Antibody Fv variants against an ArsR family transcriptional regulator

The target was a bacterial ArsR family transcriptional regulator.

Target sequence: MINKRILDINKALSNATRINILKWLKDPEGNFPPHKDLGHFNDGVCGQNIQIKSGLSQPTISHYLSGMHRAGLLISTRHGKWTYFKRNEKVIKEYLNTLHQEL

Starting Fv, numbered sequentially along each chain: VH: EVQLVQSGAEVKKPGSSVKVSCKASGGTFRNSAFSWVRQAPGQGLEWMGGILPFYDKTNYAQKFQGRVTITADESTSTAYMELSSLRSEDTAVYYCARTDFGGFVIYSWGQGTLVTVSS VL: NFMLTQPHSVSESPGKTVTISCTRSSGSIRDYYVYWYQQRPGSAPTTVIYRDDKLASGVPDRFSGSIDSSSNSASLTISGLKTEDEADYYCQSYDESPIPLVFGGGTKLTVL

All structures and outcomes here were computed rather than measured, and real binding may differ.

Variant 1 introduced heavy G102→V + light R30→D into the starting design. The glycine had grazed target I52, and the arginine had made a backbone hydrogen bond to target K81. Predicted binding was stronger, and the variant became the incumbent. The valine packed against target C46 and W82, the aspartate only brushed K81, and light Y94 gained a hydrogen bond to W82. The valine probably filled space that glycine left empty, although either edit could have contributed.

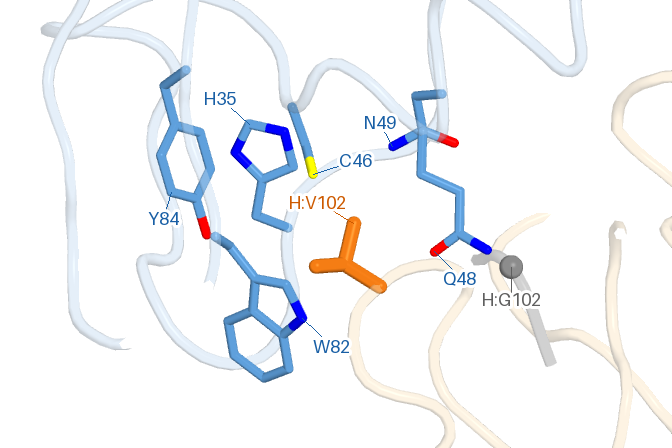
Heavy G102→V near target C46 and W82, with the old binder laid onto the new pose, the old residue gray, the new orange and target residues blue. Each close-up shows one of several predicted models, with close polar atoms joined by dashes; some don't hold up in repeat predictions, and the text doesn't count them.

Variant 2 carried heavy F104→S + light S97→N. The phenylalanine had rested on target Q48, while light S97 had no stable contact. The pair was predicted to be harmful and was dropped. Heavy S104 made no lasting contact, light N97 grazed Q48, and light Y94 lost its hydrogen bond to target W82. Removing the ring may have loosened local packing.

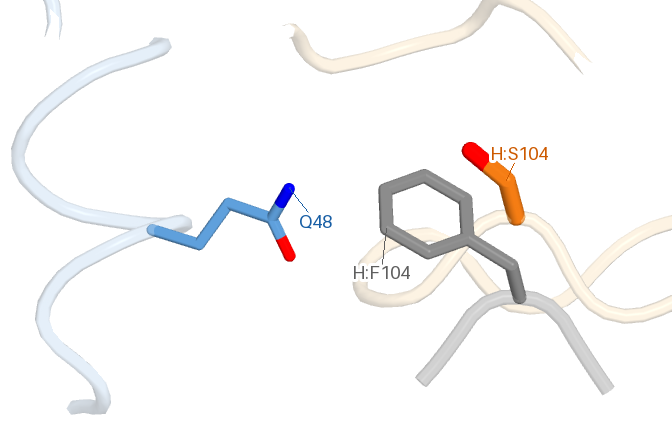
Heavy F104→S beside target Q48.

Variant 3 combined heavy F101→S + light S97→N, replacing a ring that lay against target P33 and the same unengaged serine. It was expected to enhance affinity and became the incumbent. Heavy S101 still packed against P33, light N97 brushed target Q58, and heavy V102 gained contact with target Q48 and N49. A smaller residue at heavy 101 may have let its neighbor settle closer. The result also pointed to heavy F104→S as the likelier liability in variant 2.

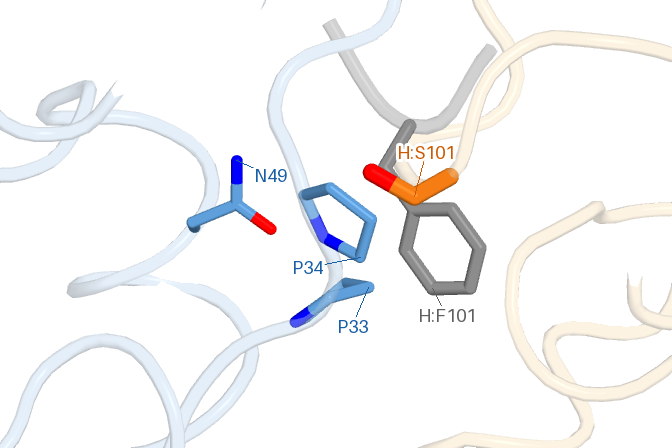
Heavy F101→S with target P33, P34 and N49.

In variant 4, light R51→K + light D52→S replaced an arginine lying against target D37 and an aspartate salt-bridged to target K81. Predicted binding was far weaker, and the incumbent stood. No reliable pose emerged, so the new contacts were unknown. Losing the negative charge opposite K81 was a plausible cause, as was lysine's shorter reach.

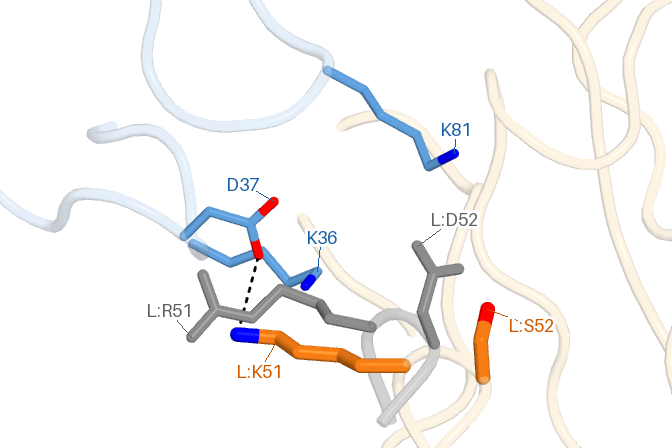
Light R51→K + light D52→S with target K36, D37 and K81.

Variant 5 made light Y32→E + light E96→Q. The tyrosine had formed a backbone hydrogen bond to target K81, and the glutamate had packed against target Q58. Together the edits were predicted to be helpful, and both were carried forward. Both contacts persisted, while another backbone bond to K81 shifted from light I29 to light D30. These small differences did not explain the gain.

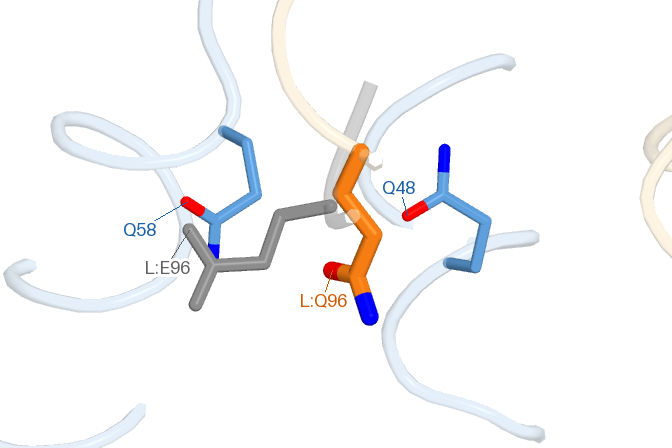
Light E96→Q near target Q48 and Q58.

Variant 6 paired heavy F54→I + light D31→G. The phenylalanine had covered target N31, F32 and P33, whereas the aspartate had hardly reached target K81. The variant was expected to reduce affinity sharply and was discarded. Isoleucine retained only P33, glycine still grazed K81, and heavy K57 lost its packing against target I52. A branched side chain probably could not span this patch as a flat ring did, though glycine may also have loosened its own loop.

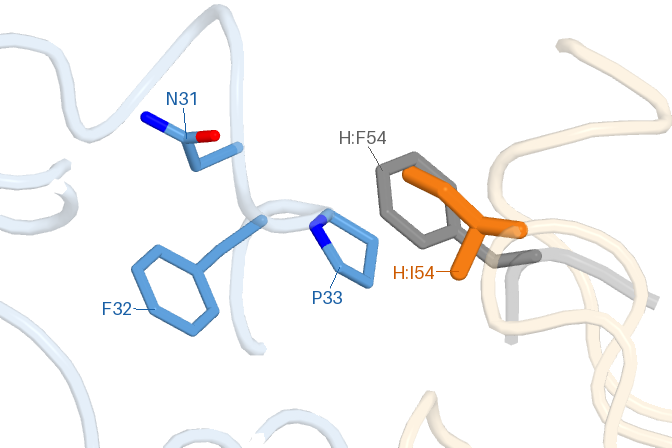
Heavy F54→I with target N31, F32 and P33.

Variant 7 tested heavy Y107→N + light D30→R. The tyrosine had packed against target K36 and hydrogen-bonded to target D37, and the aspartate had a backbone bond to target K81. Predicted binding was weaker, leaving the incumbent in place. Asparagine held neither contact, while arginine preserved the backbone bond. Lost packing along the lysine was a likely cause, but a positive charge near K81 could also have mattered.

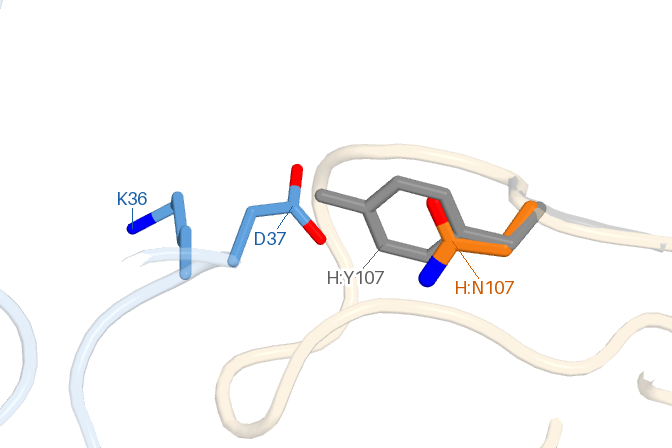
Heavy Y107→N beside target K36 and D37.

Variant 8, heavy Y107→W + light Q96→S, altered the same tyrosine and the glutamine resting on target Q58. It was predicted to be harmful and was not kept. Tryptophan packed against target K36 without bonding to D37, and serine only skimmed target Q48, Q51 and Q58. New packing by light N97 and I99 apparently did not offset the missing hydroxyl and the shorter side chain.

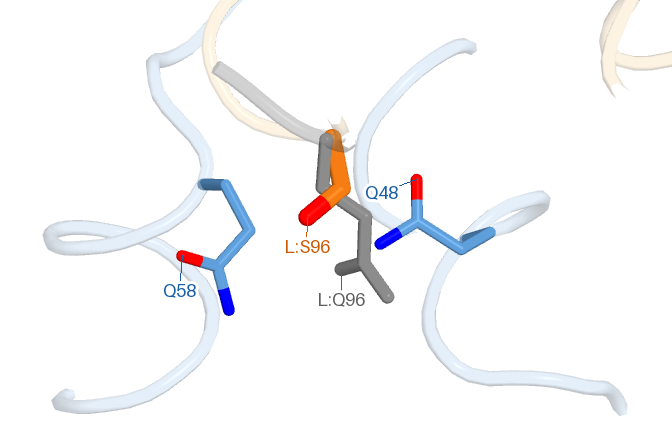
Light Q96→S near target Q48 and Q58.

Variant 9 introduced heavy S101→N + heavy V102→H. In the incumbent, the serine touched target P33 and hydrogen-bonded to target N49, while the valine lay against target Q48, N49 and I52. The edits were expected to reduce affinity and were dropped. Asparagine kept P33 but bonded to the target P34 backbone instead. Histidine took over the N49 bond and packed against target C46, Q48 and W82, leaving I52. Despite the new bonds, the larger pair may have fitted less well.

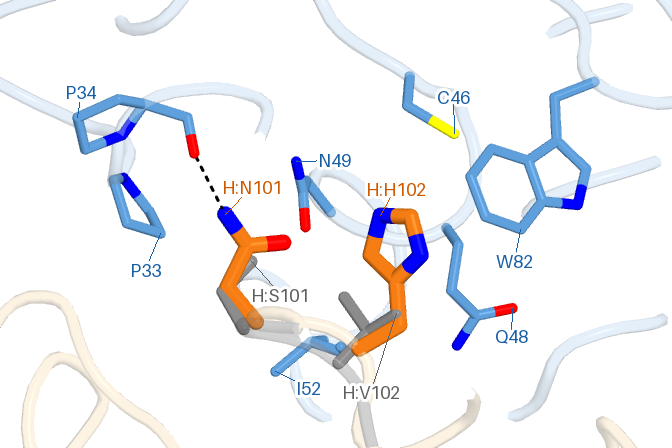
Heavy S101→N + heavy V102→H among target P33, P34, C46, Q48, N49 and W82.

Variant 10 carried heavy N31→V + heavy Y55→F. The asparagine had touched target P34, and the tyrosine had packed against target P33, I52 and K53 while hydrogen-bonding to N49. Predicted binding was much weaker, so the incumbent remained. Valine contacted P33 and P34, and phenylalanine kept the packing but met N49 without a hydrogen bond. Depriving that amide of a polar partner was probably costly, although the valine's share was unresolved.

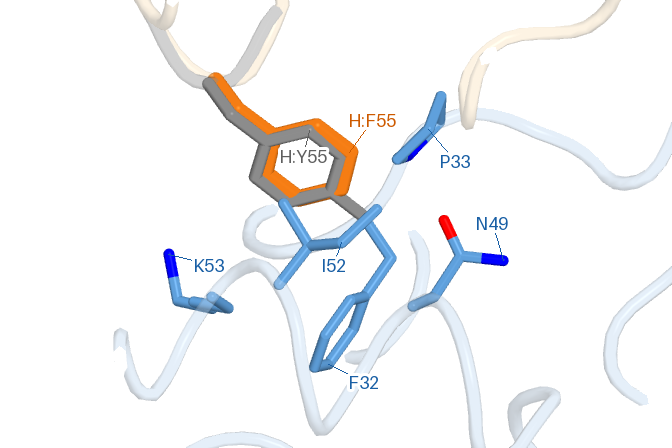
Heavy Y55→F with target P33, N49, I52 and K53.

In variant 11, light Y94→L + light Q96→S replaced a tyrosine that packed against and hydrogen-bonded to target W82, along with the glutamine on target Q58. This combination was predicted to be harmful and was set aside. Leucine had no persistent contact, and serine scarcely reached Q58. Heavy F104 now lay against W82, but its nonpolar ring presumably could not make up for the lost hydrogen bond.

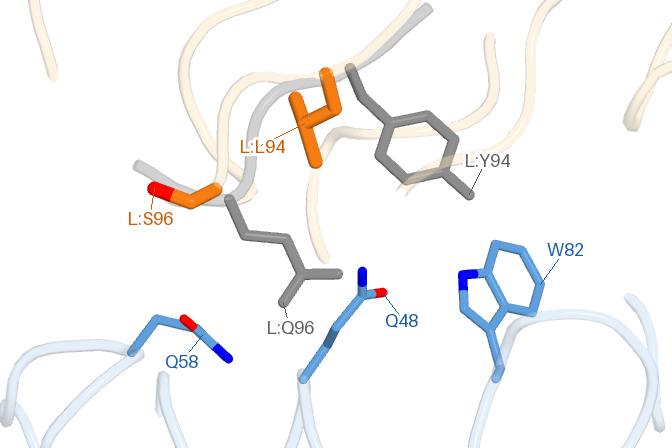
Light Y94→L + light Q96→S with target Q48, Q58 and W82.

Variant 12 made heavy F54→Y + heavy Y55→F, adding a hydroxyl to the ring on target N31, F32 and P33 and removing the one bonded to target N49. It was expected to reduce affinity, and neither edit was retained. Heavy Y54 kept its packing and gained hydrogen bonds to the target N31 and F32 backbone, while heavy F55 again lacked the N49 bond. Together with variant 10, this suggested that the hydroxyl at heavy 55 was hard to compensate for.

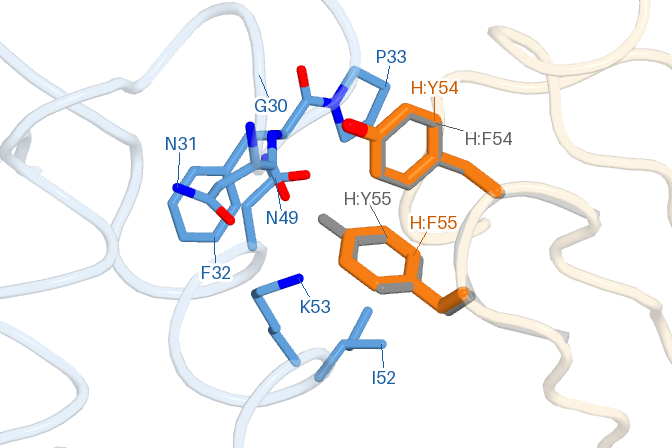
Heavy F54→Y + heavy Y55→F with target N31, F32, P33 and N49.

Variant 13 combined heavy Y55→L + heavy K57→S. Both old residues had packed against target I52, and the tyrosine had also engaged target P33, N49 and K53. The pair was predicted to be very harmful and was discarded. The Fv could not be placed with confidence, so any reason was tentative, but the edits removed a ring, its hydroxyl and a long side chain from one patch.

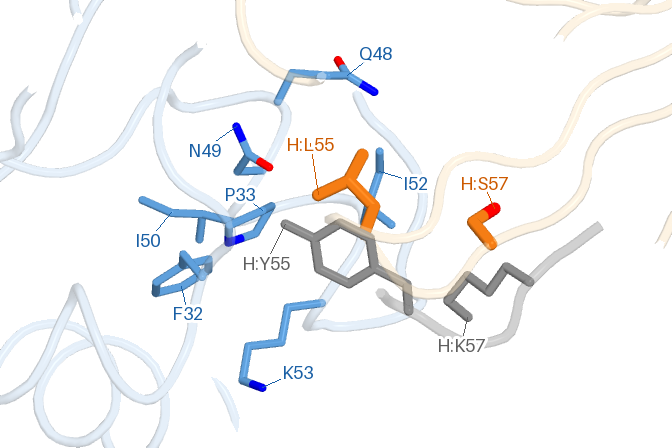
Heavy Y55→L + heavy K57→S laid onto the earlier design's pose, near target P33, N49, I52 and K53.

Variant 14 comprised heavy V105→Y + light E32→Y + light Y94→E. Heavy V105 and light Y94 had both packed against target W82, the latter with a hydrogen bond, and light E32 had a backbone bond to target K81. Predicted binding was stronger, making this the incumbent. Heavy Y105 and D100 now packed against target K36, light E94 preserved both interactions with W82, and the restored light Y32 kept the backbone bond. Heavy K57 traded packing against target I52 for a bond to its backbone, and heavy F104 left target Q48. Better enclosure of K36 may have helped, but no edit was isolated.

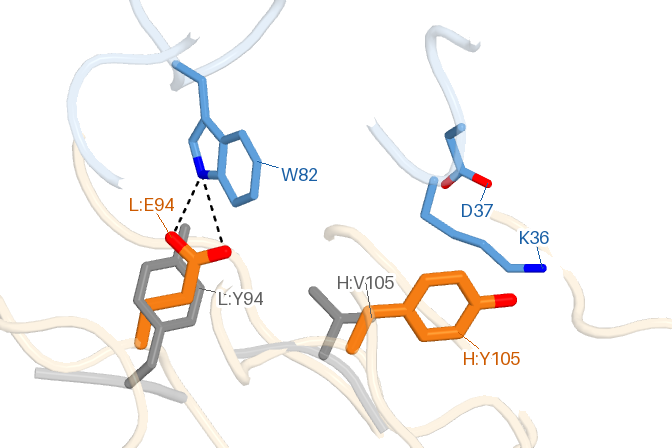
Heavy V105→Y + light Y94→E with target K36, D37 and W82.

Variant 15 tested heavy V102→L + light Y32→D. The valine had sat among target Q48, N49, I52 and W82, and the tyrosine had a backbone bond to target K81. The edits were expected to reduce affinity greatly and were dropped. Aspartate kept that bond, and leucine exchanged I52 for target C46, while heavy S101 and K57 lost their hydrogen bonds to N49 and I52, respectively. The bulkier leucine may have displaced its neighbors.

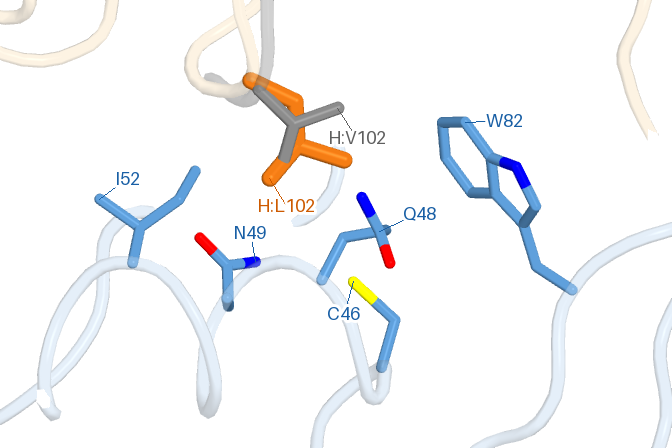
Heavy V102→L among target C46, Q48, N49, I52 and W82.

In variant 16, heavy D100→E + light D52→F changed one aspartate lying against target K36 and another salt-bridged to target K81. Predicted binding was far weaker, and the incumbent was retained. The pose was too uncertain to assign contacts. As in variant 4, the acid at light 52 was gone, consistent with an important salt bridge, though a second edit was present each time.

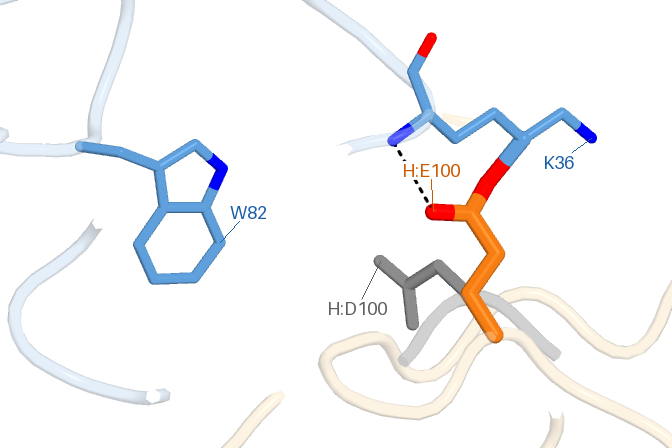
Heavy D100→E near target K36 and W82.

Variant 17 paired heavy L52→I + light E94→L. The leucine had rested on target I52, and the glutamate had packed against and hydrogen-bonded to target W82. The variant was predicted to be harmful and was not adopted. The isoleucine only grazed target I52, light L94 left W82 and brushed target Q48, and heavy S101 lost its bond to target N49. As in variant 11, leucine's inability to accept a hydrogen bond from the indole offered a likely explanation.

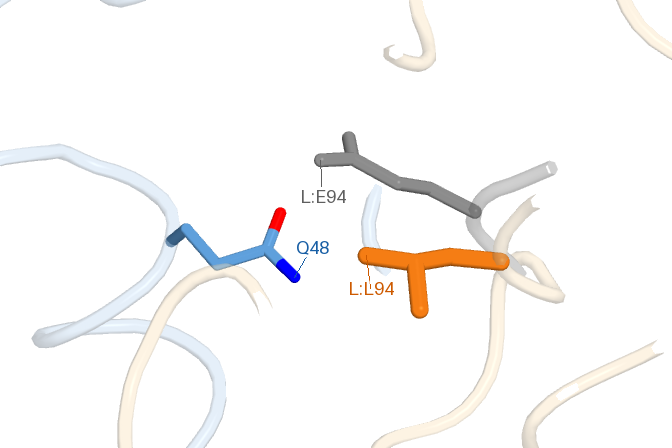
Light E94→L near target Q48, with the old binder laid onto the new pose.

Variant 18 carried heavy Y55→D + light D31→W. The tyrosine had engaged target P33, N49, I52 and K53, while the aspartate had skimmed target R78 and K81. These edits were expected to reduce affinity severely and were discarded. No dependable pose was obtained. A short, charged residue was probably ill suited to the ring's place, and the bulky tryptophan may have added strain.

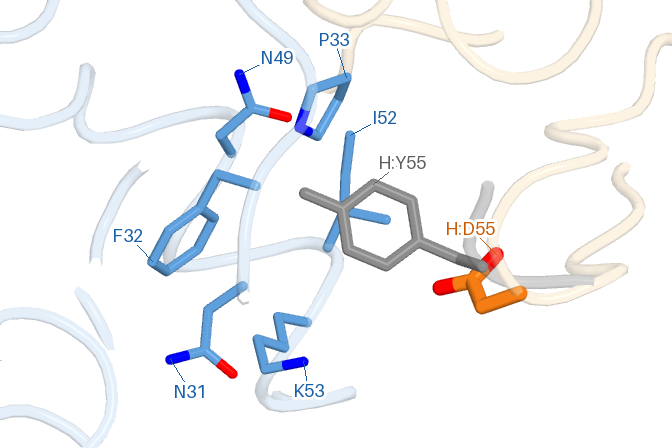
Heavy Y55→D laid onto the earlier design's pose, near target P33, N49, I52 and K53.

Variant 14 was the best design overall, with far stronger predicted binding than the start. Its net edits were heavy F101→S + G102→V + V105→Y and light R30→D + Y94→E + E96→Q + S97→N.

Final Fv: VH: EVQLVQSGAEVKKPGSSVKVSCKASGGTFRNSAFSWVRQAPGQGLEWMGGILPFYDKTNYAQKFQGRVTITADESTSTAYMELSSLRSEDTAVYYCARTDSVGFYIYSWGQGTLVTVSS VL: NFMLTQPHSVSESPGKTVTISCTRSSGSIDDYYVYWYQQRPGSAPTTVIYRDDKLASGVPDRFSGSIDSSSNSASLTISGLKTEDEADYYCQSEDQNPIPLVFGGGTKLTVL

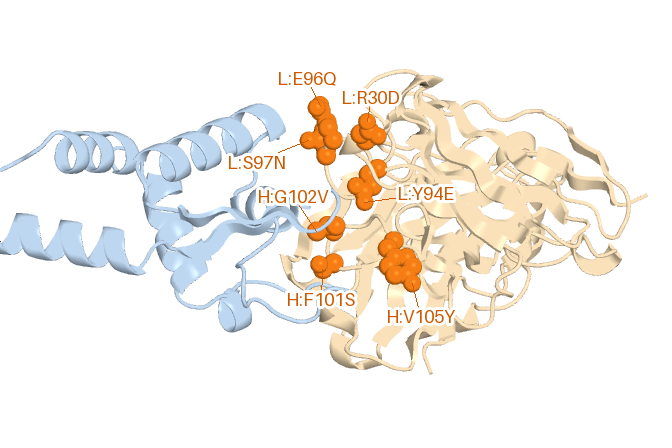
The final complex, with the target pale blue, the binder pale orange and side chains that differ from the start as orange spheres.

As far as grouped edits could show, the predictions favored aromatic rings at heavy 54 and 55 around target P33, with tyrosine at 55 bonding to target N49. They favored compact residues nearby, serine at heavy 101 and valine at heavy 102, and tyrosines at heavy 105 and 107 against target K36. On the light chain, they favored arginine at 51 opposite target D37, aspartate at 52 opposite target K81, a hydrogen-bond acceptor at 94 for target W82, and glutamine over serine at 96. Light I29, Y32 and Y33 also held K81 through hydrogen bonds involving backbone atoms. The predictions disfavored removing the rings at heavy 54, 55, 104 or 107, losing the heavy 55 hydroxyl, enlarging heavy 102 beyond valine, neutralizing light 52, and placing leucine at light 94.